# Design review of a minibinder against an SCP2 sterol-binding domain

The target was an SCP2 sterol-binding domain-containing protein from an Actinomycetota bacterium, possibly a single domain of it: MAKKYDKADRPDMSPEEMYELATNVFLKTVEDKELAQKLQKSNLILRFVYHDEERWGPDVKPELTIDCSKDPIEITTGPCDIKPMITMTMEAFTAHLFWMKELNLMAAITRGQIKAKGPIPKAMRLLPLLKPLYANYRVVLKDMGRDDLLSFPPQ

The starting design was a minibinder of 66 residues: SRDEAYRRILEEAVKKGEAKALGIILELAKRIKMSAEELKRIYERHYGEVSDEVAEQFREYLEEEQ

Co-folded model of the target and the binder:
Amino acid sequence: MAKKYDKADRPDMSPEEMYELATNVFLKTVEDKELAQKLQKSNLILRFVYHDEERWGPDVKPELTIDCSKDPIEITTGPCDIKPMITMTMEAFTAHLFWMKELNLMAAITRGQIKAKGPIPKAMRLLPLLKPLYANYRVVLKDMGRDDLLSFPPQ
Amino acid sequence: SRDEAYRRILEEAVKKGEAKALGIILELAKRIKMSAEELKRIYERHYGEVSDEVAEQFREYLEEEQ
Repeated sequence: MAKKYDKADRPDMSPEEMYELATNVFLKTVEDKELAQKLQKSNLILRFVYHDEERWGPDVKPELTIDCSKDPIEITTGPCDIKPMITMTMEAFTAHLFWMKELNLMAAITRGQIKAKGPIPKAMRLLPLLKPLYANYRVVLKDMGRDDLLSFPPQ
Repeated sequence: SRDEAYRRILEEAVKKGEAKALGIILELAKRIKMSAEELKRIYERHYGEVSDEVAEQFREYLEEEQ
């Protein structure tokens, strides 16, 4: 029932690709005006920080800040002075598993796979808003030619 | 009772709302065999409506075999 893959078999992903992936997933999500309005009603400011110490070293940590309080929603790549309400920190491949809907968010936070900072009730409001991201992630992977990620982990 | 004490500890942790307490909340709920619907109601008491998506996440965790 558990995952059936060797971590050494994980497809490569550079920090630059991580930025492109994450940015495009959120951009595609906010192209849907109805979904963008739902995100704006949340009034949340979110930060996602990704790392892969094995492959990128300890000092390379792509991050995005998504300010749903703005119209249009403002996506800032890299470090910035915007103060997030919620910060989620995870390994890049943990993000992949989450976007592939292979990861229960509550379990991941409990087990330390995702480090969450901020009020948990506000983080819980994200779950219904995250559903479109699952489909959008698969589209972005196809557009980037990453069929290797689309098929990983093997079912 | 012991279950009542655990429920009070759980509810105080829910009330504080810190993300880092989520593991303790979920493990206590599991230990006293709290349903996902009861945990949802505890959150709703302090924070207003809890979505079906959040309730499903609770259920998946609480019904997970260790």

The site centred on the target's nonpolar helical residues M106, I109, I120, P121, M124, L127 and P128. Beside them, a strand and loop from A116 to G118 offered backbone for hydrogen bonding, while N104, R111 and K131 offered polar side chains.

In the starting binder, G17 and A19 bonded to the target's backbone, helix 2 rested against target M106 and I109, and helix 3 met target P121 and M124. Helix 4 supplied a mixture of nonpolar packing, hydrogen bonds and salt bridges. All structures and effects on binding described here were computed, so they are plausible estimates and not measurements. Each mutant was made from the best design up to that point, called the working design, and compared with it.

## The start of helix 2 and the polar face of helix 4

A19G, E53A and Q57S, when placed in the starting design, shifted predicted binding unfavorably. Binder A19 had rested on target A116 and I120, E53 had formed a salt bridge with target K131, and Q57 had hydrogen-bonded to target N104 and the L105 backbone. Trimming these side chains probably gave up useful contacts, although the mutant could not be placed reliably on the target.

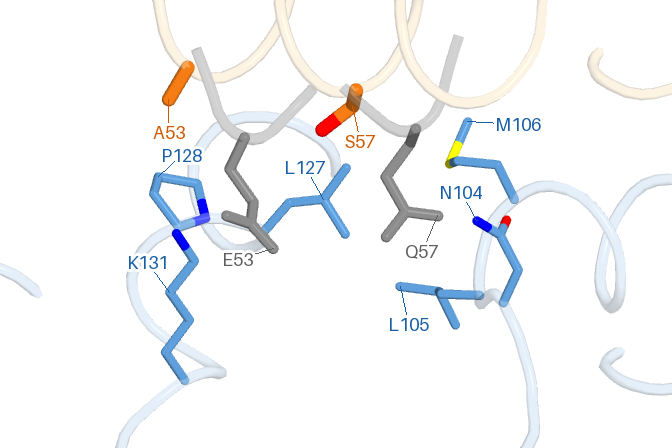
Q57S and E53A are shown near target N104, L105, P128 and K131, with old side chains in gray, new ones in orange and target residues in blue. Throughout, dashed lines are the polar contacts of just the one model drawn; some don't hold up in repeat predictions, and the text doesn't count them.

The binder with A19K and Q57N was expected to bind less avidly than the working design. No dependable binding mode emerged. Lysine may have been too long for a position whose backbone bonded directly to target G118, while asparagine kept the amide of Q57 but may have fallen short of target N104 and L105.

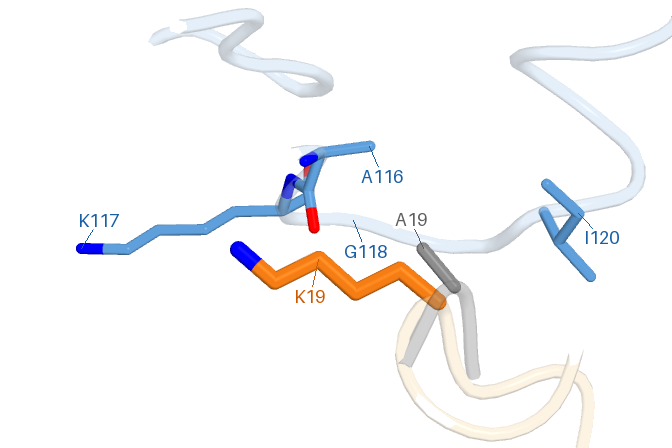
A19K is laid onto the earlier pose, beside target A116, K117, G118 and I120.

## Helices 1 to 3 and the loop before helix 4

In the prediction, A13F, G23A and Y47R rendered the binder less sticky toward the target. Binder A13 had made no lasting contact and G23 had only grazed target T110, but Y47 had lain against target P121. Aromatic rings pack well on proline, so losing this one was a plausible cost, though the mutant's placement was too uncertain to confirm it.

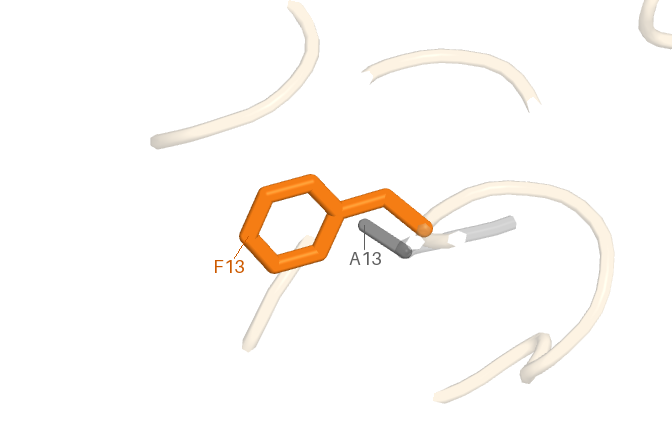
A13F is laid onto the earlier pose, with no target residue near enough to draw.

With Y47R, S51Y and E53V made, the binder was predicted to bind worse. These mutations removed the ring on target P121 and the charge paired with target K131, and put a bulky residue where binder S51 had met target P128. The new contacts were unresolved, and any of the changes could have contributed.

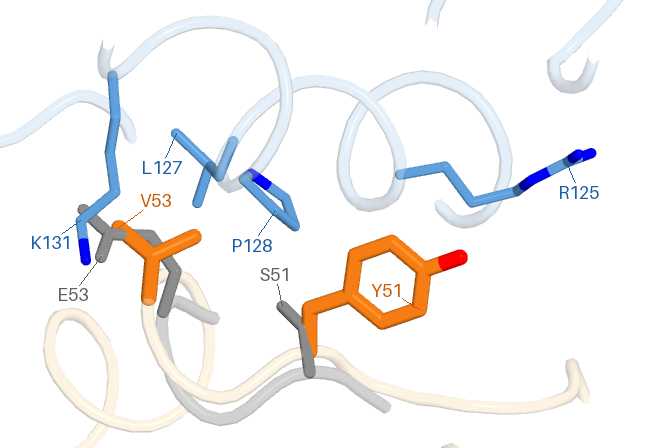
E53V and S51Y are laid onto the earlier pose, near target R125, L127, P128 and K131.

Within the binder, G23Y and Y47F decreased the computed affinity. Phenylalanine preserved the ring that had faced target P121, whereas tyrosine added considerable bulk where glycine had skimmed target T110. Crowding at binder position 23 seemed the likelier cause, but there was no trustworthy complex in which to check.

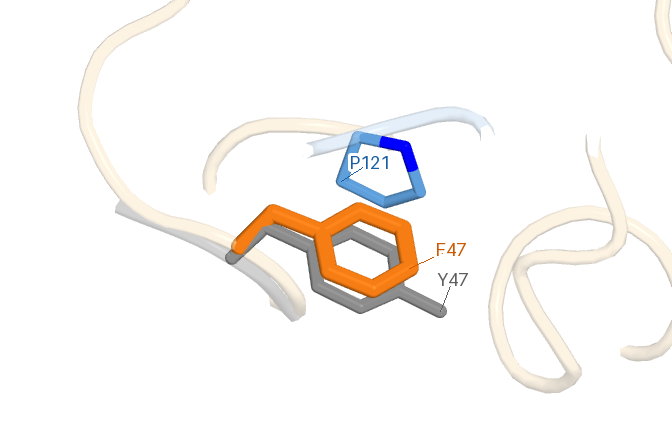
Y47F is laid onto the earlier pose, next to target P121.

## The strand contact and the length of helix 4

A19K, Y61H and E64Q made a looser binder than the working design, according to the prediction. Lysine again replaced the alanine beside target A116, histidine offered a smaller, more polar ring to target A107 and T110, and glutamine removed the charge paired with target R111. The mutant found no clear position on the target.

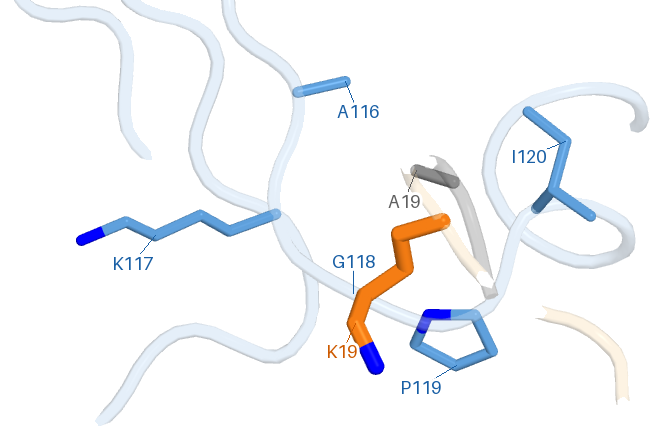
A19K is laid onto the earlier pose, along target residues A116 to I120.

Introducing E53R, V54L and F58Y into the working design moved modelled binding in an unfavorable direction. Arginine put a positive charge where glutamate had paired with target K131, which suggested repulsion. The other mutations added bulk near target M124 and L127 and a hydroxyl near target M106, though where the new side chains settled was unclear.

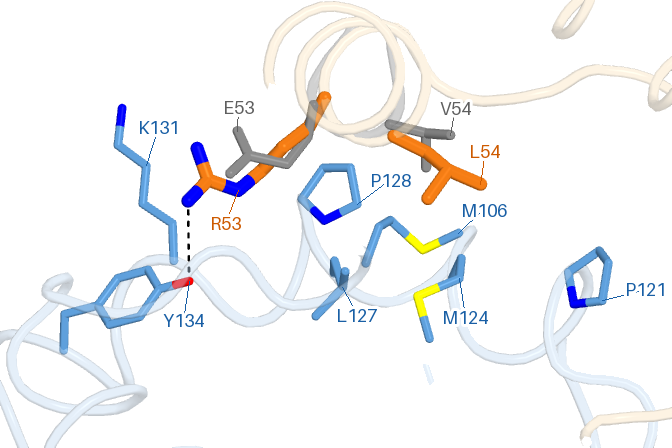
E53R and V54L are shown with target residues including M124, L127, P128 and K131.

The mutant carrying A19L, L22F and V54A was expected to hold the target less avidly. It enlarged the helix 2 residues that had fitted against target A116, I120, M106 and I109, and shrank the valine that had covered target M124 and L127. A poorer match in shape was plausible, but no reliable arrangement was obtained.

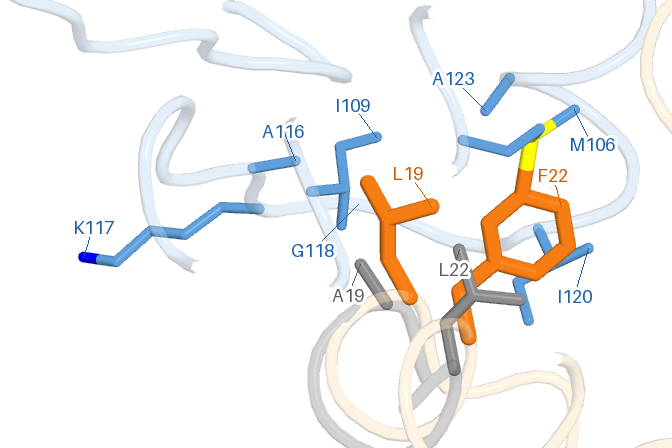
A19L and L22F are shown with target residues including M106, I109, A116 and I120.

A19P, E53K and E64R left the binder less sticky in the calculation. Proline lacks a backbone NH and restricts the chain, which may have disturbed the bond from binder position 19 to target G118. The charge reversals removed the acidic partners of target K131 and R111. Without a settled complex, both explanations remained inferences.

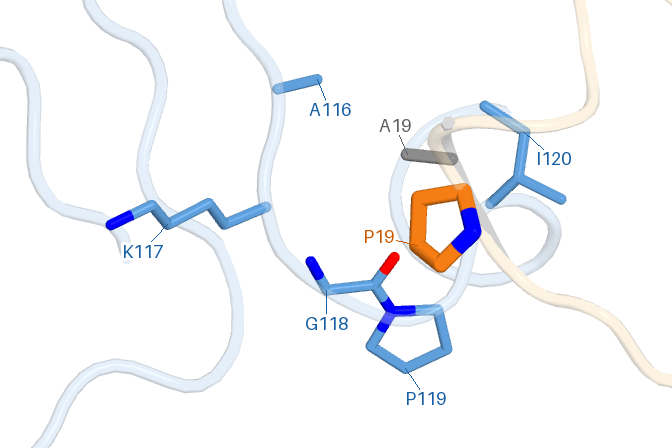
A19P is laid onto the earlier pose, along target residues A116 to I120.

Once G17D, Q57D and E64Y were made, the binder was predicted to bind worse. Its docking was uncertain. Aspartate may have constrained the binder loop where glycine had bonded to target I120, and at position 57 it may have been too short to replace glutamine against target N104 and L105. Tyrosine could not keep the salt bridge to target R111, and the starting sequence remained the working design.

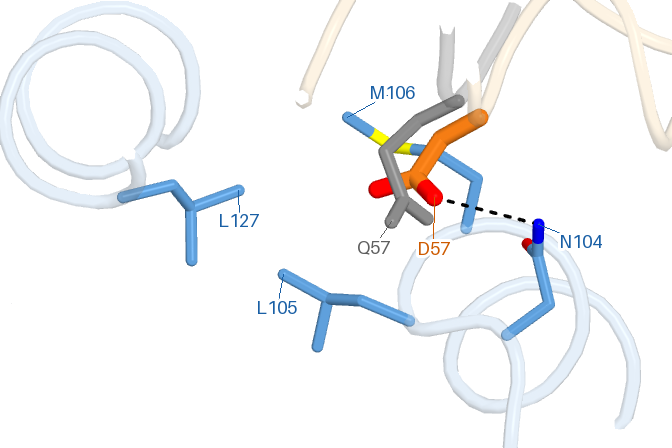
Q57D is shown with target N104, L105, M106 and L127.

## The surface around target M106 and L127

Y43F, Q57I and Y61F, when placed in the working design, shifted predicted binding very favorably. Binder I57 gave up glutamine's hydrogen bonds and lay against target M106, L127 and P128. F43 kept target M124 and added I120, while F61 kept target A107 and exchanged T110 for M106. Elsewhere, binder K20 gained a backbone bond to target A116, Y47 reached target I120 and V54 reached target P128, although A19 lost target I120 and L22 lost target M106 and I109.

Removing polar groups probably suited this oily surface, but no single mutation could be credited. All three were carried forward.

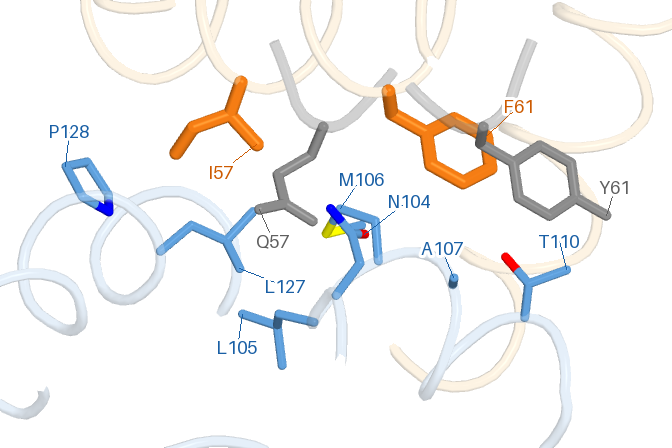
Q57I and Y61F are shown with target residues including N104, M106, A107, L127 and P128.

The binder with E18M, I57L and E64L was expected to bind far less avidly than the new working design. Binder E18 had only brushed target G118 and I120, and E64 had only brushed target N104, whereas I57 had been well packed. Leucine's different branching may have fitted poorly, or replacing the glutamates with greasy residues may have been costly. No credible complex was available to distinguish these possibilities.

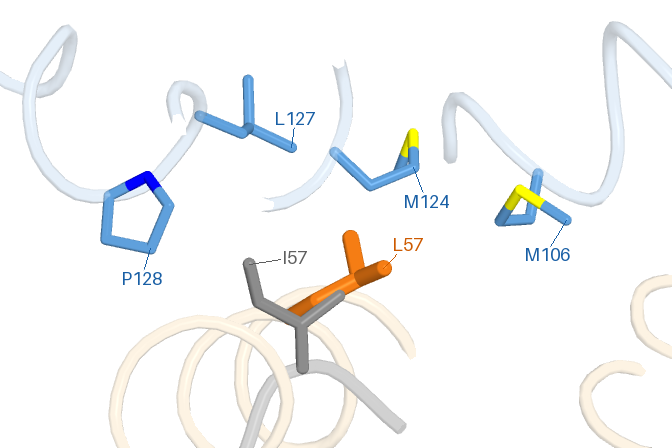
I57L is shown with target M106, M124, L127 and P128.

As modelled, G17P, L26F and F61L rendered the binder less sticky. Binder P17 kept the backbone bond to target I120 and F26 still met target M106, but L61 made only glancing contacts where F61 had covered target M106 and A107. Binder I57 also lost M106. This thinner packing by helix 4 apparently outweighed new contacts from binder L22, I24 and E53 to target M106, T110 and K38, respectively.

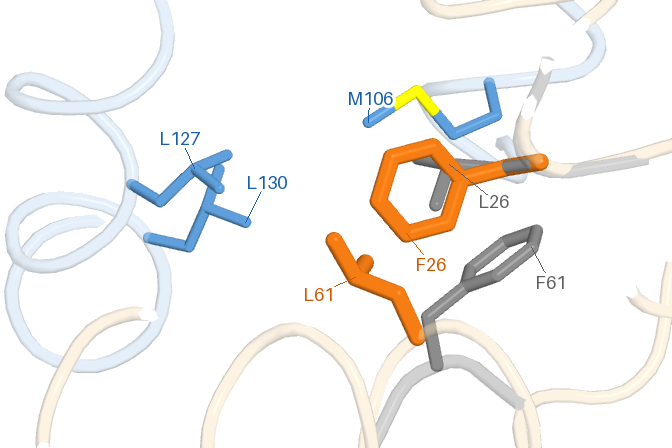
F61L and L26F are shown near target M106, L127 and L130, with the old binder laid onto the new pose.

## The rim and the contacts around target I120

With A13K and E60D made, the binder was predicted to bind better. Binder K13 grazed target I120 just as alanine had, and D60 lost glutamate's faint contact with target K131. Binder A19 regained its packing on target I120, but the contacts of the mutated residues did not explain the improvement. Both mutations joined the working design.

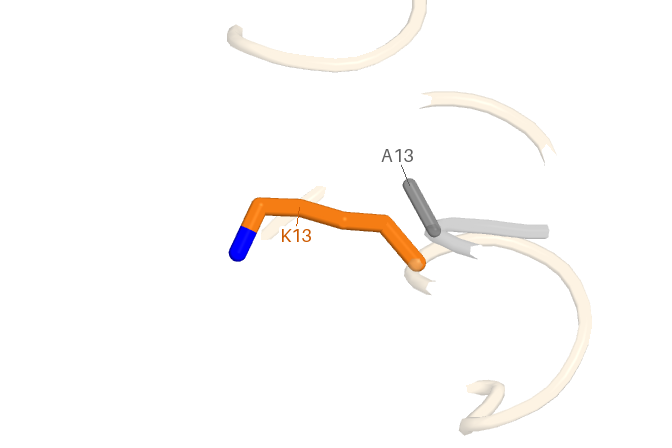
A13K is shown with no target residue near enough to draw.

The G17Q, Y47I and F58I changes greatly decreased the binder's computed affinity. They removed the loop glycine bonded to target I120 and the ring lying on target I120 and P121, either of which may have mattered. Binder F58 had no consistent target contact by then, so its replacement may have acted through the binder's own fold. The mutant had no well-defined binding mode.

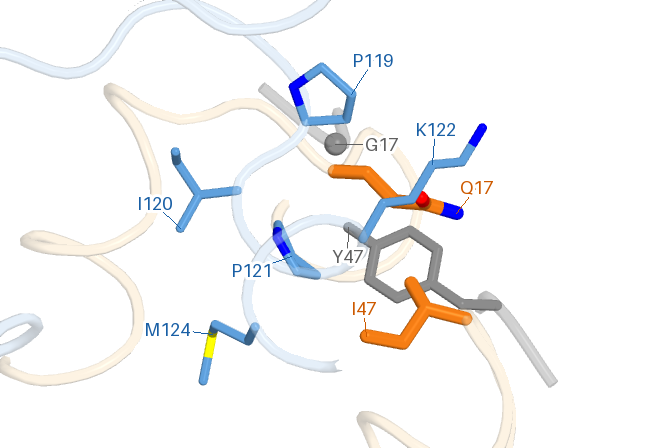
G17Q and Y47I are shown with target P119, I120, P121, K122 and M124.

## Helices 2 and 4 and their neighbouring loops

Y6D, L26M and F58L made a tighter binder than the working design, according to the prediction. Binder M26 kept leucine's contact with target M106, and L58 packed against M106 where F58 had lacked a steady partner. D6, like Y6, made no regular contact with the target. Binder A19 exchanged target I120 for K117, and F43 also lost I120. A better fit of flexible aliphatic chains around M106 was a reasonable inference, and all three mutations were kept.

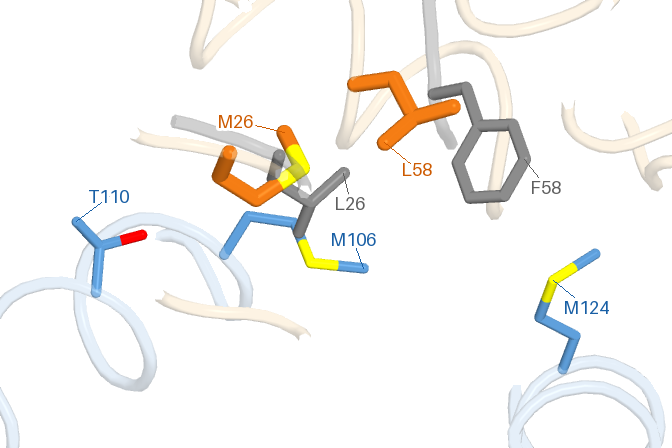
L26M and F58L are shown with target M106, T110 and M124.

E18D, M26I and E53N, when placed in the working design, shifted predicted binding unfavorably. The binder sat differently on the target: I26 met target P121 instead of M106, and D18 lightly touched target M106. Where E53 had engaged target P128 and K131, N53 lay against target K115 and A116 and bonded to the A116 backbone. Losing the salt bridge may have helped release the earlier orientation.

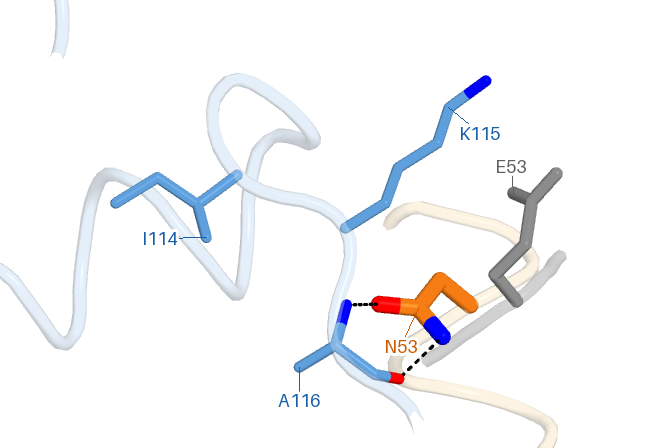
E53N is shown near target I114, K115 and A116, with the old binder laid onto the new pose.

The binder with L22Q, S51P and F61Y was expected to bind far less avidly than the working design. Binder L22 had by then settled against target M106, I109 and I120, probably a poor environment for an amide. Proline may have constrained the loop near target P128, and tyrosine restored a hydroxyl to the ring facing target M106, A107 and T110. The mutant could not be positioned with any certainty, and its mutations were not kept.

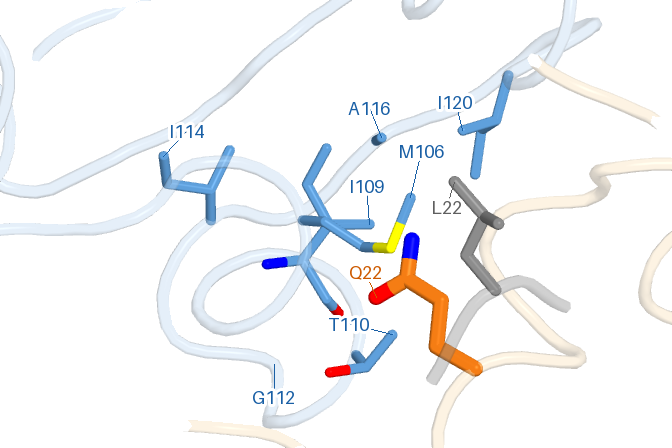
L22Q is shown with target residues including M106, I109, T110 and I120.

## The whole interface

The best design overall carried Y6D, A13K, L26M, Y43F, Q57I, F58L, E60D and Y61F. Its interface was modelled with confidence, and it was predicted to bind far better than the start.

Its sequence was: SRDEADRRILEEKVKKGEAKALGIIMELAKRIKMSAEELKRIFERHYGEVSDEVAEILRDFLEEEQ

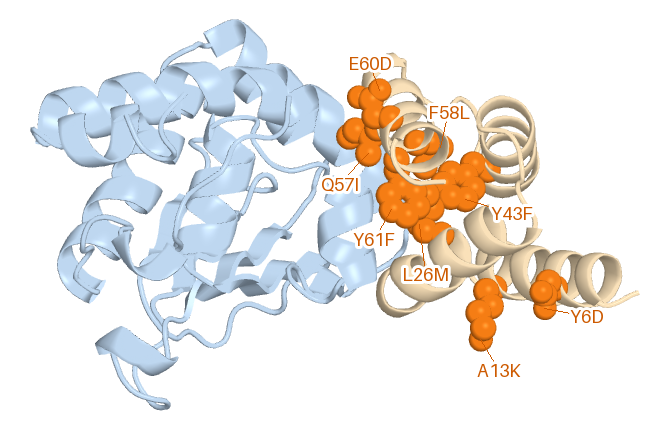
The final complex is shown with the target in pale blue, the binder in pale orange and the side chains that differ from the start as orange spheres.

The predictions favored a nonpolar cluster around target M106, formed by binder L22, M26, I57, L58 and F61. Next to it, the aromatic binder residues F43 and Y47, with V50 and V54, covered target I120, P121, M124 and L127. On one side, binder G17, A19 and K20 made backbone hydrogen bonds to target I120, G118 and A116, respectively. On the other, binder E53 paired with target K131.

Because every mutant combined several mutations, preferences at single positions remained inferences. Within that limit, the predictions favored glycine at binder positions 17 and 23, alanine at 19, an acidic residue at 53, aromatic rings at 43, 47 and 61, and aliphatic chains at 22, 26, 54, 57 and 58. They argued against bulk at 19 or 23, polar side chains at 22 or 57, loss of the ring at 47, and removal or reversal of the charge at 53. Shape appeared to matter along with hydrophobicity, since the favored design had M26, I57 and L58, while the similar I26, L57 and I58 appeared only in mutants predicted to bind more weakly.